User: The target is a DUF6036 domain-containing protein from Sporomusaceae: MDSRAKIVLAAQIEDPLKRQMRVAAIIATELEQKGTQAVLVGGSAVEFYTVANYLTRDIDFVVTKPDHIGEVMTGLGFKNDSGTWYLPEYQQVVVEFPKGPLDGSWERVQKVIGPDGTSVNIISVEDILIDRASGIRFWNDPDEWVKYIMVGNYDRIDWEYLEQRARDLQCDAVIQTSKEWAKEKREIFRQDSGDLQAEAEKKS

The starting binder is a nanobody, numbered sequentially along its chain: EVQLVESGGGLVQPGRSLTLSCAASGFNFGITVMGWYRQAPGKQRELVAAILRRVTFDADSVKGRFTISRDNAKNSIYLQMNSLRPEDTALYYCAALPLGSRKRYWGQGTQVTVSS

Backbone model:
């Protein structure tokens, strides 16, 4: 089955997570065949690290070689509107390619595993935290995303890497303030989140 | 267009209870951080409580007395305020932060006054 037919079948999936994961995986595979790696960033990464098992309608990819985006996406049947790629008959499927390079470490890139075993690369929790913390420090962005990501991932975060990178990028005050808040709140978060984690494990 | 409409404010006596409501539209409610903020005269606006899906956070000043909740079918959040004190007197704002957004949206606010 060719890749365009795979995209049409994926776009018909009613479950949003399965649909978005399958579409993202097909796109990433086609890009890899052209020598280009794709990584979920931006709102996609924030959603993954805050709400677990959820992807937005928009898929945000940074790629290593942007020259191949147009060829791959057009070949899959997507249309472009001012930098946003969409399928004309399946408007729930929207893809964007923020300007690269990846603002973070390729060695720390993780995988999102979907409910049917599909996988796509995602920016590390530390590097999406830096992205959002820089927004707070320099653009006065809301601080909720850094706090929610930290509380939910506190024990898995590589704090030495995160804190050093924050010092290097002059957003360390934001990271430290949010860390202290998350440390204080994480036991309350675990108690409130125990039911969510148990439910996710049952749905495997 | 994002719209947030608060209701339920009023004048209440200390020790009594009040429930605030906020109806929301114009964004994907289920994956939006929703919250209640308040601003007392002469003070900065402060977070009271926030909710994303089932995960909530409360300010220390209201812990154990105020409870945020959400109803996805009605695209609404609520703030149950128990054991009200004069210090809780403020203009209460509903706020929305859509998933991944750098922009927070505000309602017009509803006044809560706790006085004898």
């Amino acid at each position: 089955m060719d890749s365009r037919a795979k995209i049409v079948l994926a776009a018909q999936i009613e479950d949003p997570l399965k649909r978005q994961m399958r579409v993202a995986a097909i796109i990433a595979t086609e890009l890899e065949q052209k020598g280009t790696q794709a990584v979920l960033v931006g709102g996609s990464a924030v959603e993954f690290y805050t709400v677990a098992n959820y992807l937005t309608r928009d898929i945000d990819f940074v790629v290593t070689k942007p020259d191949h985006i147009g060829e791959v996406m057009t070949g899959l049947g997507f249309k472009n509107d001012s930098g946003t790629w969409y399928l004309p008959e399946y408007q729930q499927v929207v893809v964007e390619f923020p300007k690269g390079p990846l603002d973070g470490s390729w060695e720390r890139v993780q995988k999102v595993i979907g409910p049917d075993g599909t996988s796509v690369n995602i920016i590390s929790v530390e590097d999406i935290l830096i992205d959002r913390a820089s927004g707070i420090r320099f653009w006065n962005d809301p601080d909720e995303w850094v706090k929610y990501i930290m509380v939910g991932n506190y024990d898995r975060i590589d704090w030495e890497y995160l804190e050093q990178r924050a010092r290097d990028l002059q957003c360390d005050a934001v990271i430290q303030t949010s860390k202290e808040w998350a440390k204080e709140k994480r036991e309350i978060f675990r108690q409130d989140s125990g039911d969510l984690q148990a439910e996710a494990e049952k749905k495997s | 267009e994002v719209q947030l409409v608060e209701s339920g404010g009023g004048l209440v006596q200390p020790g009594r209870s009040l429930t605030l409501s906020c109806a929301a539209s114009g964004f994907n409610f289920g994956i939006t951080v929703m919250g209640w903020y308040r601003q007392a005269p002469g003070k900065q606006r402060e977070l009271v409580a926030a909710i994303l899906r089932r995960v909530t956070f409360d300010a220390d000043s209201v812990k154990g007395r105020f409870t945020i909740s959400r109803d996805n079918a009605k695209n609404s959040i609520y703030l149950q305020m128990n054991s009200l004190r004069p210090e809780d007197t403020a203009l209460y704002y509903c706020a929305a932060l859509p998933l991944g957004s750098r922009k927070r949206y505000w309602g017009q606010g509803t006044q809560v006054t706790v006085s004898s």

Reply: All structures and effects here are computed predictions, not experimental measurements.

User: Binder I31 rests against target Y54, while binder R104 touches target P142 and forms a salt bridge with E144. If I31→W/R104→Y went in, would the complex be more or less stable?

Reply: Less stable, by prediction, so the starting design remains the incumbent. The mutant has no reliable pose. Added bulk or the lost charge could be responsible, but the two mutations can't be separated.

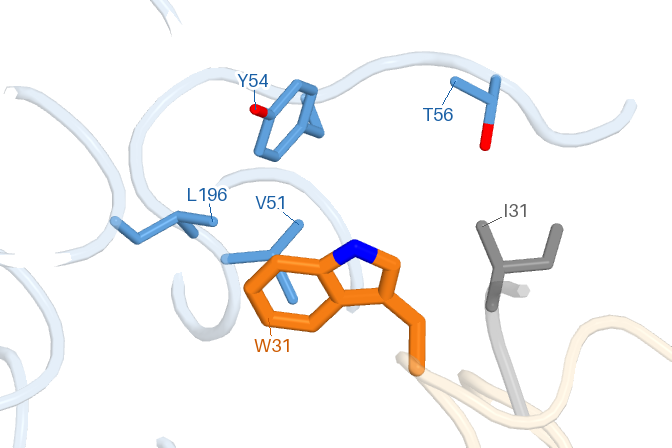
I31→W is shown with the old side chain gray, the new one orange, and target V51, Y54, T56 and L196 blue. Throughout, dashed lines are the polar contacts of just the one model drawn; the discussion ignores those that don't recur across predictions.

User: In the binder's CDR3, L99 lies against target V46, E47 and W145. Would it bind better or worse after L99→P?

Reply: Better, the predictions say, and this mutant becomes the incumbent. Proline keeps the E47 and W145 contacts. Binder S101 loses a backbone hydrogen bond to W145, but binder I31, L52 and R54 gain contacts with target V51, W145 and D192, respectively. Proline's ring may hold the loop in a shape that seats the whole binder better.

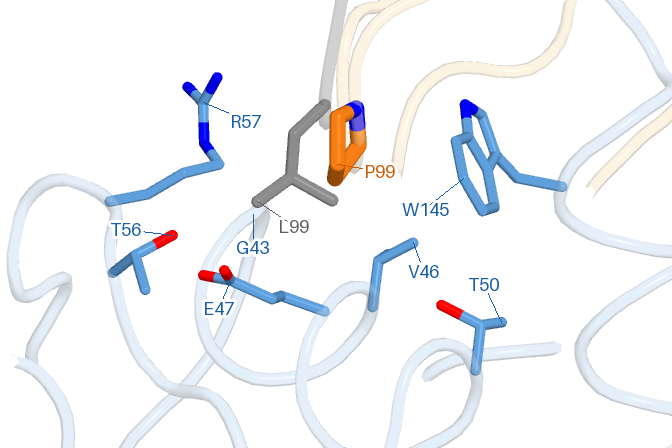
L99→P is shown with target V46, E47 and W145.

User: F57, in CDR2, contacts target E144, K147, Y148 and W181. How's binding affected by F57→I?

Reply: Positively, by a large predicted margin, so I57 joins P99 in the incumbent. Isoleucine touches the same residues, while neighboring binder T56 gains hydrogen bonds to target W181 and K185, and binder L97 gains a backbone hydrogen bond to target W145. The smaller side chain probably lets CDR2 settle closer to the target's helices.

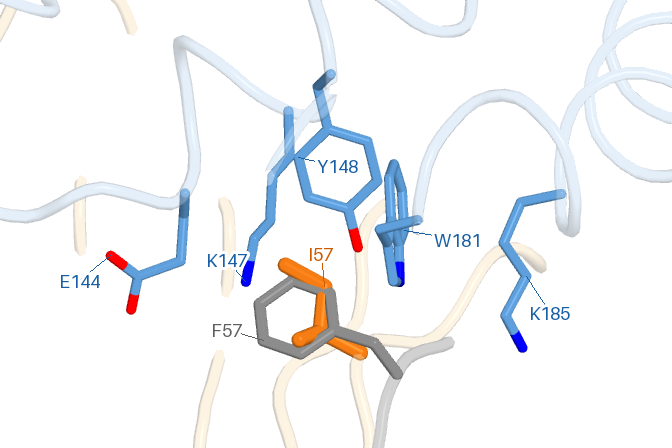
F57→I is shown among target E144, K147, Y148, W181 and K185.

User: That CDR3 leucine also packs against target P142, E144 and W145. Does L97→G do anything to binding at all?

Reply: Yes, it greatly weakens predicted binding, so L97 stays. Glycine only grazes W145. Binder I31 picks up target Y54, but CDR2 loses contacts with target I188 and D192. Removing the side chain likely leaves a gap where leucine covered nonpolar surface.

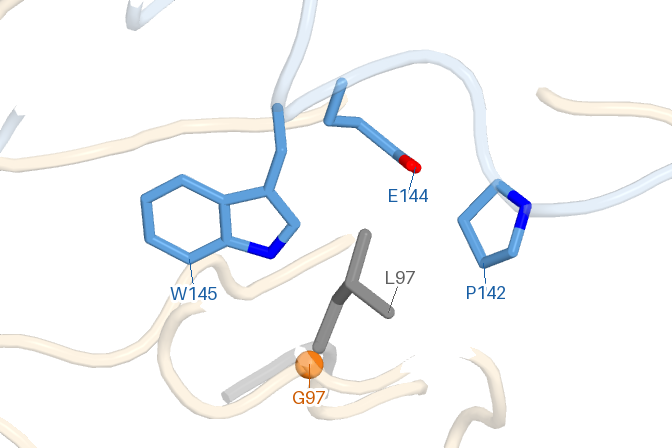
L97→G is shown beside target P142, E144 and W145.

User: Binder T56, in CDR2, has backbone hydrogen bonds with target W181 and K185, plus a side-chain bond to K185. Say we engineered in T56→W. Gain, loss, or no real change in binding?

Reply: A large predicted loss, and the incumbent stands. No dependable pose emerges, so I can only infer that tryptophan is too bulky here and cannot replace threonine's hydroxyl.

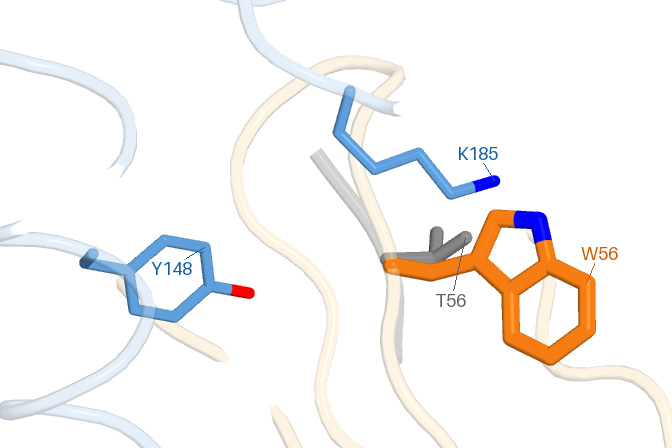
Binder T56→W is shown near target Y148 and K185.

User: N28, in CDR1, has no consistent contact with the target. Is N28→M likely to make the binder stickier?

Reply: No, predicted binding is about unchanged, and the mutation isn't kept. Methionine reaches Y54 and T56 in a target loop, and binder I31 also gains contact with Y54. These added contacts bring no evident benefit, perhaps because pinning down a flexible side chain costs as much as it returns.

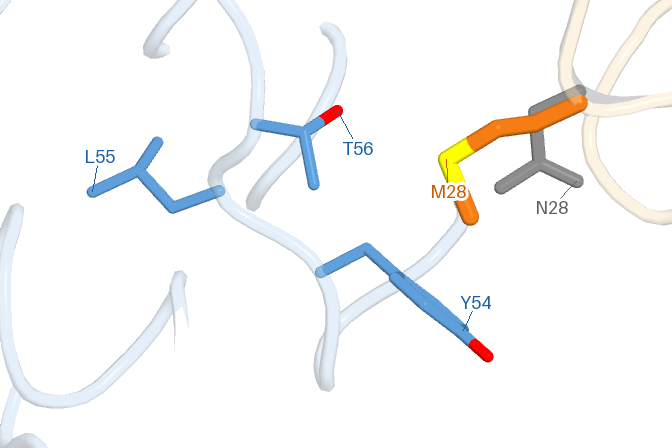
N28→M is shown with target Y54, L55 and T56.

User: Back to binder L97, against target P142, E144 and W145. If L97→Y went in, would the complex be more or less stable?

Reply: Much less stable, as modelled, so leucine stays. Tyrosine keeps those contacts and even adds a hydrogen bond to the P142 backbone. However, binder T56 and G100 lose hydrogen bonds to target K185 and R132, and binder V55 leaves target I188. The ring may push the rest of the interface out of place. Together with glycine, this suggests a site suited to a medium-sized side chain.

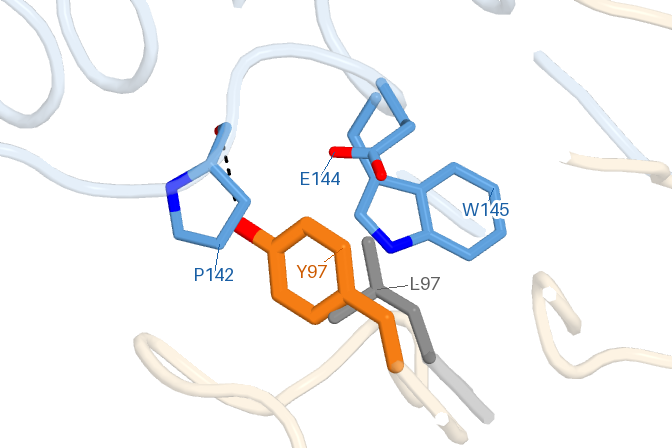
L97→Y is shown beside target P142, E144 and W145.

User: In CDR3, K103 just brushes target P142, while R104 lies against P142 and pairs with target E144. Would the binder bind better or worse after K103→H/R104→N?

Reply: Better, by prediction, and both mutations enter the incumbent. H103 makes no lasting contact, and N104 only skims P142, so the salt bridge is gone. Elsewhere, binder I31, R54 and V55 gain contacts with target Y54, D195 and D192, respectively. Shorter side chains may allow better seating, though neither mutation can take the credit alone.

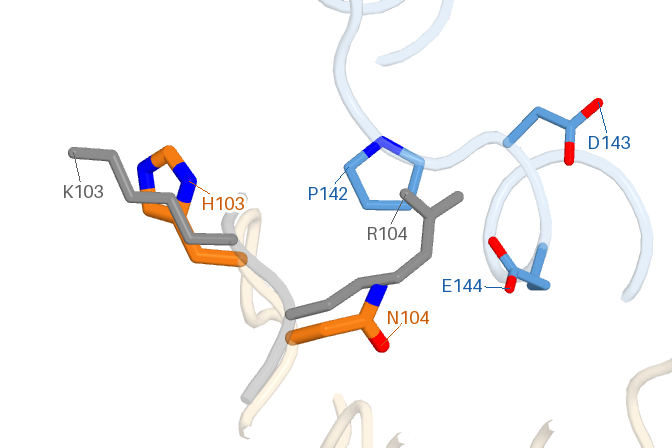
K103→H/R104→N is shown with target P142, D143 and E144.

User: S101, also in CDR3, lightly touches target R132 and W145. How's binding affected by S101→T?

Reply: It isn't, really, in the predictions, so serine stays. Threonine makes only glancing contact with target R57 and W145, so its extra methyl group probably has little to act on.

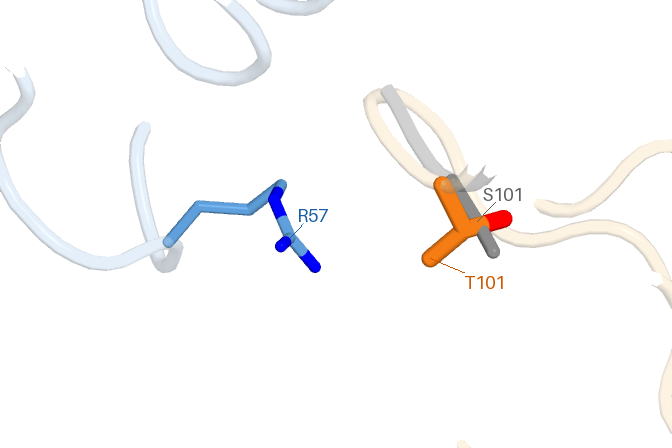
S101→T is shown near target R57.

User: V55, in CDR2, nestles among target Y148, W181, K185, F189 and D192, with a backbone hydrogen bond to Y148. Does V55→R do anything to binding?

Reply: Yes, it is expected to weaken it severely, and valine stays. The mutant can't be placed with confidence. A long, charged arginine probably fits poorly in this largely aromatic pocket, especially beside the target's positive K185.

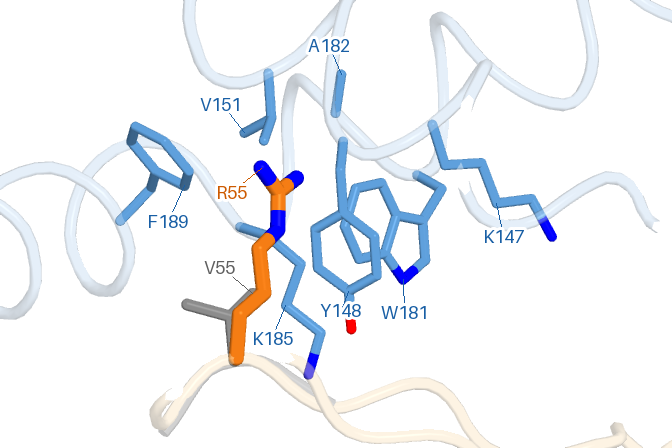
V55→R is laid onto the earlier design's pose, among target Y148, W181, K185 and F189.

User: In CDR1, I31 now contacts target V51 and Y54. Is I31→V likely to make the binder stickier?

Reply: No, computed binding is much the same, and the incumbent keeps isoleucine. Valine touches both residues too, suggesting that either branched hydrophobic side chain can cover this patch of target loop.

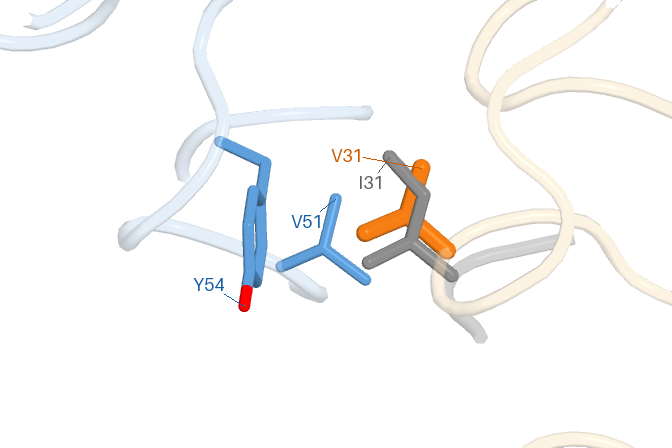
I31→V is shown with target V51 and Y54.

User: Binder P99 sits against target E47, V51 and W145. If P99→A went in, would the complex be more or less stable?

Reply: Far less stable, by prediction, so proline is retained. Alanine keeps E47 and W145 and adds a backbone hydrogen bond to target R57, but loses V51. Binder L97 and R102 stop packing against target W145 and R132, and binder T56 loses its bond to target W181. Since both the larger leucine and the smaller alanine trail proline, its ring and rigidity may matter more than size alone.

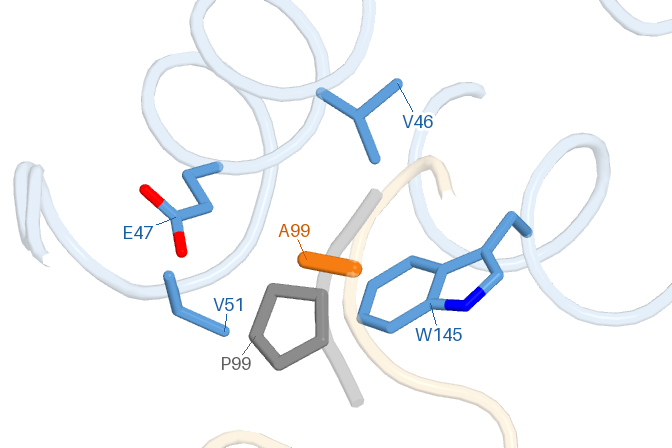
P99→A is shown among target V46, E47, V51 and W145.

User: Binder I57 touches target E144, K147, Y148 and W181. Would binding be better or worse after I57→L?

Reply: Worse, going by the predictions, so isoleucine stays. Leucine keeps only K147 and W181. Binder T56 loses hydrogen bonds to target W181 and K185, and binder V55 loses target D192. Isoleucine branches closer to the backbone than leucine or phenylalanine, and that shape may be what positions this stretch of CDR2.

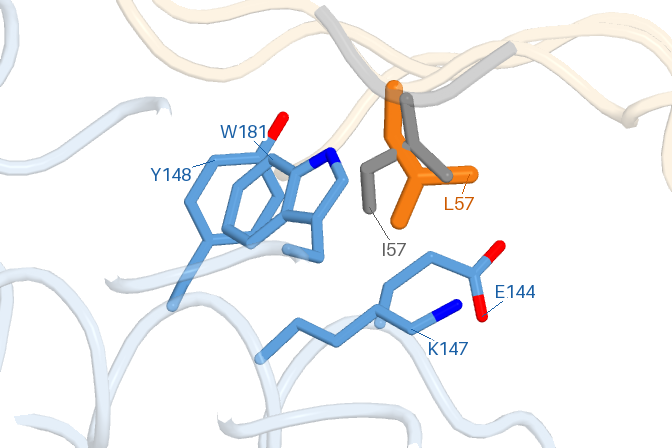
I57→L is shown with target E144, K147, Y148 and W181.

User: Binder T56 still hydrogen-bonds to target W181 and K185. Say we engineered in T56→Q. Gain, loss, or no real change?

Reply: A predicted loss, leaving the incumbent as it is. Glutamine keeps the backbone bond to W181 but loses the bonds to K185, and binder R54 and V55 lose packing against target D195 and D192. With tryptophan also faring badly, the position seems to favor threonine's short reach and hydroxyl.

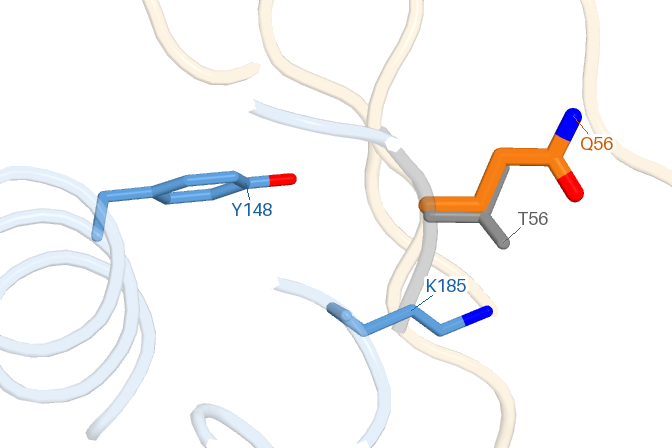
Binder T56→Q is shown near target Y148 and K185.

User: V33, in CDR1, is tucked against target E144, W145 and Y148. How's binding affected by V33→W?

Reply: Very negatively, as modelled, so valine stays. There is no trustworthy pose to inspect, but tryptophan likely finds no room against this helix.

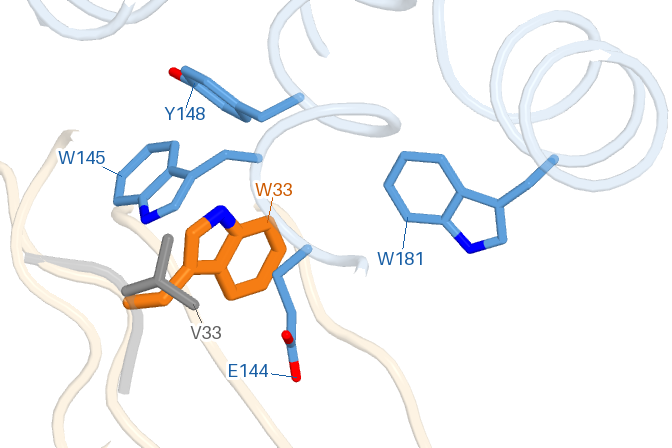
V33→W is shown among target E144, W145, Y148 and W181.

User: Which design comes out best overall?

Reply: The incumbent carrying F57→I/L99→P/K103→H/R104→N, which has a confidently modelled interface and is predicted to bind far better than the start.

Its sequence is: EVQLVESGGGLVQPGRSLTLSCAASGFNFGITVMGWYRQAPGKQRELVAAILRRVTIDADSVKGRFTISRDNAKNSIYLQMNSLRPEDTALYYCAALPPGSRHNYWGQGTQVTVSS

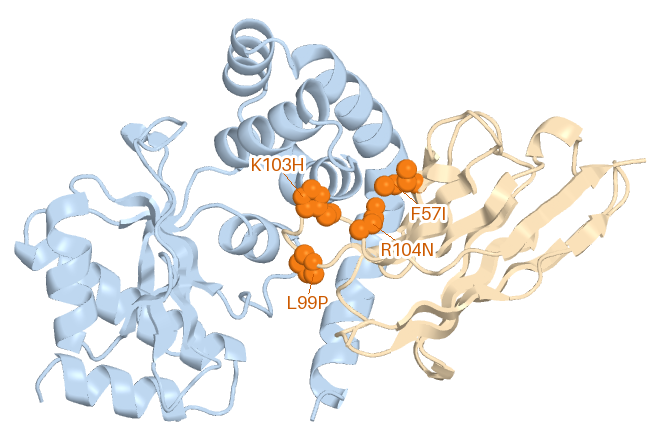
The whole final complex is shown with the target pale blue, the binder pale orange, and side chains that differ from the start as orange spheres.

User: What does this target want from a binder?

Reply: The predictions favor compact hydrophobic side chains fitted against the target's helical aromatics, W145, Y148 and W181. Binder V33, L52, V55, I57 and L97 supply that packing, with proline preferred at 99 and isoleucine or valine serving at 31.

Polar contacts surround this core in the best design. Binder T56 bonds to target W181 and K185, and outperforms both larger replacements. Binder Y37 hydrogen-bonds to target E144, binder R54 pairs with target D195, and binder R102 with target D131 and D141, although no mutant tests those residues. A salt bridge from binder position 104 appears dispensable.

The predictions disfavor bulky aromatics at binder positions 33, 56, 57 and 97, arginine at 55, leucine at 57 or 99, and trimming 97 or 99 to a tiny residue. They favor side chains that preserve the fit of the whole interface over those that add a local contact at its expense.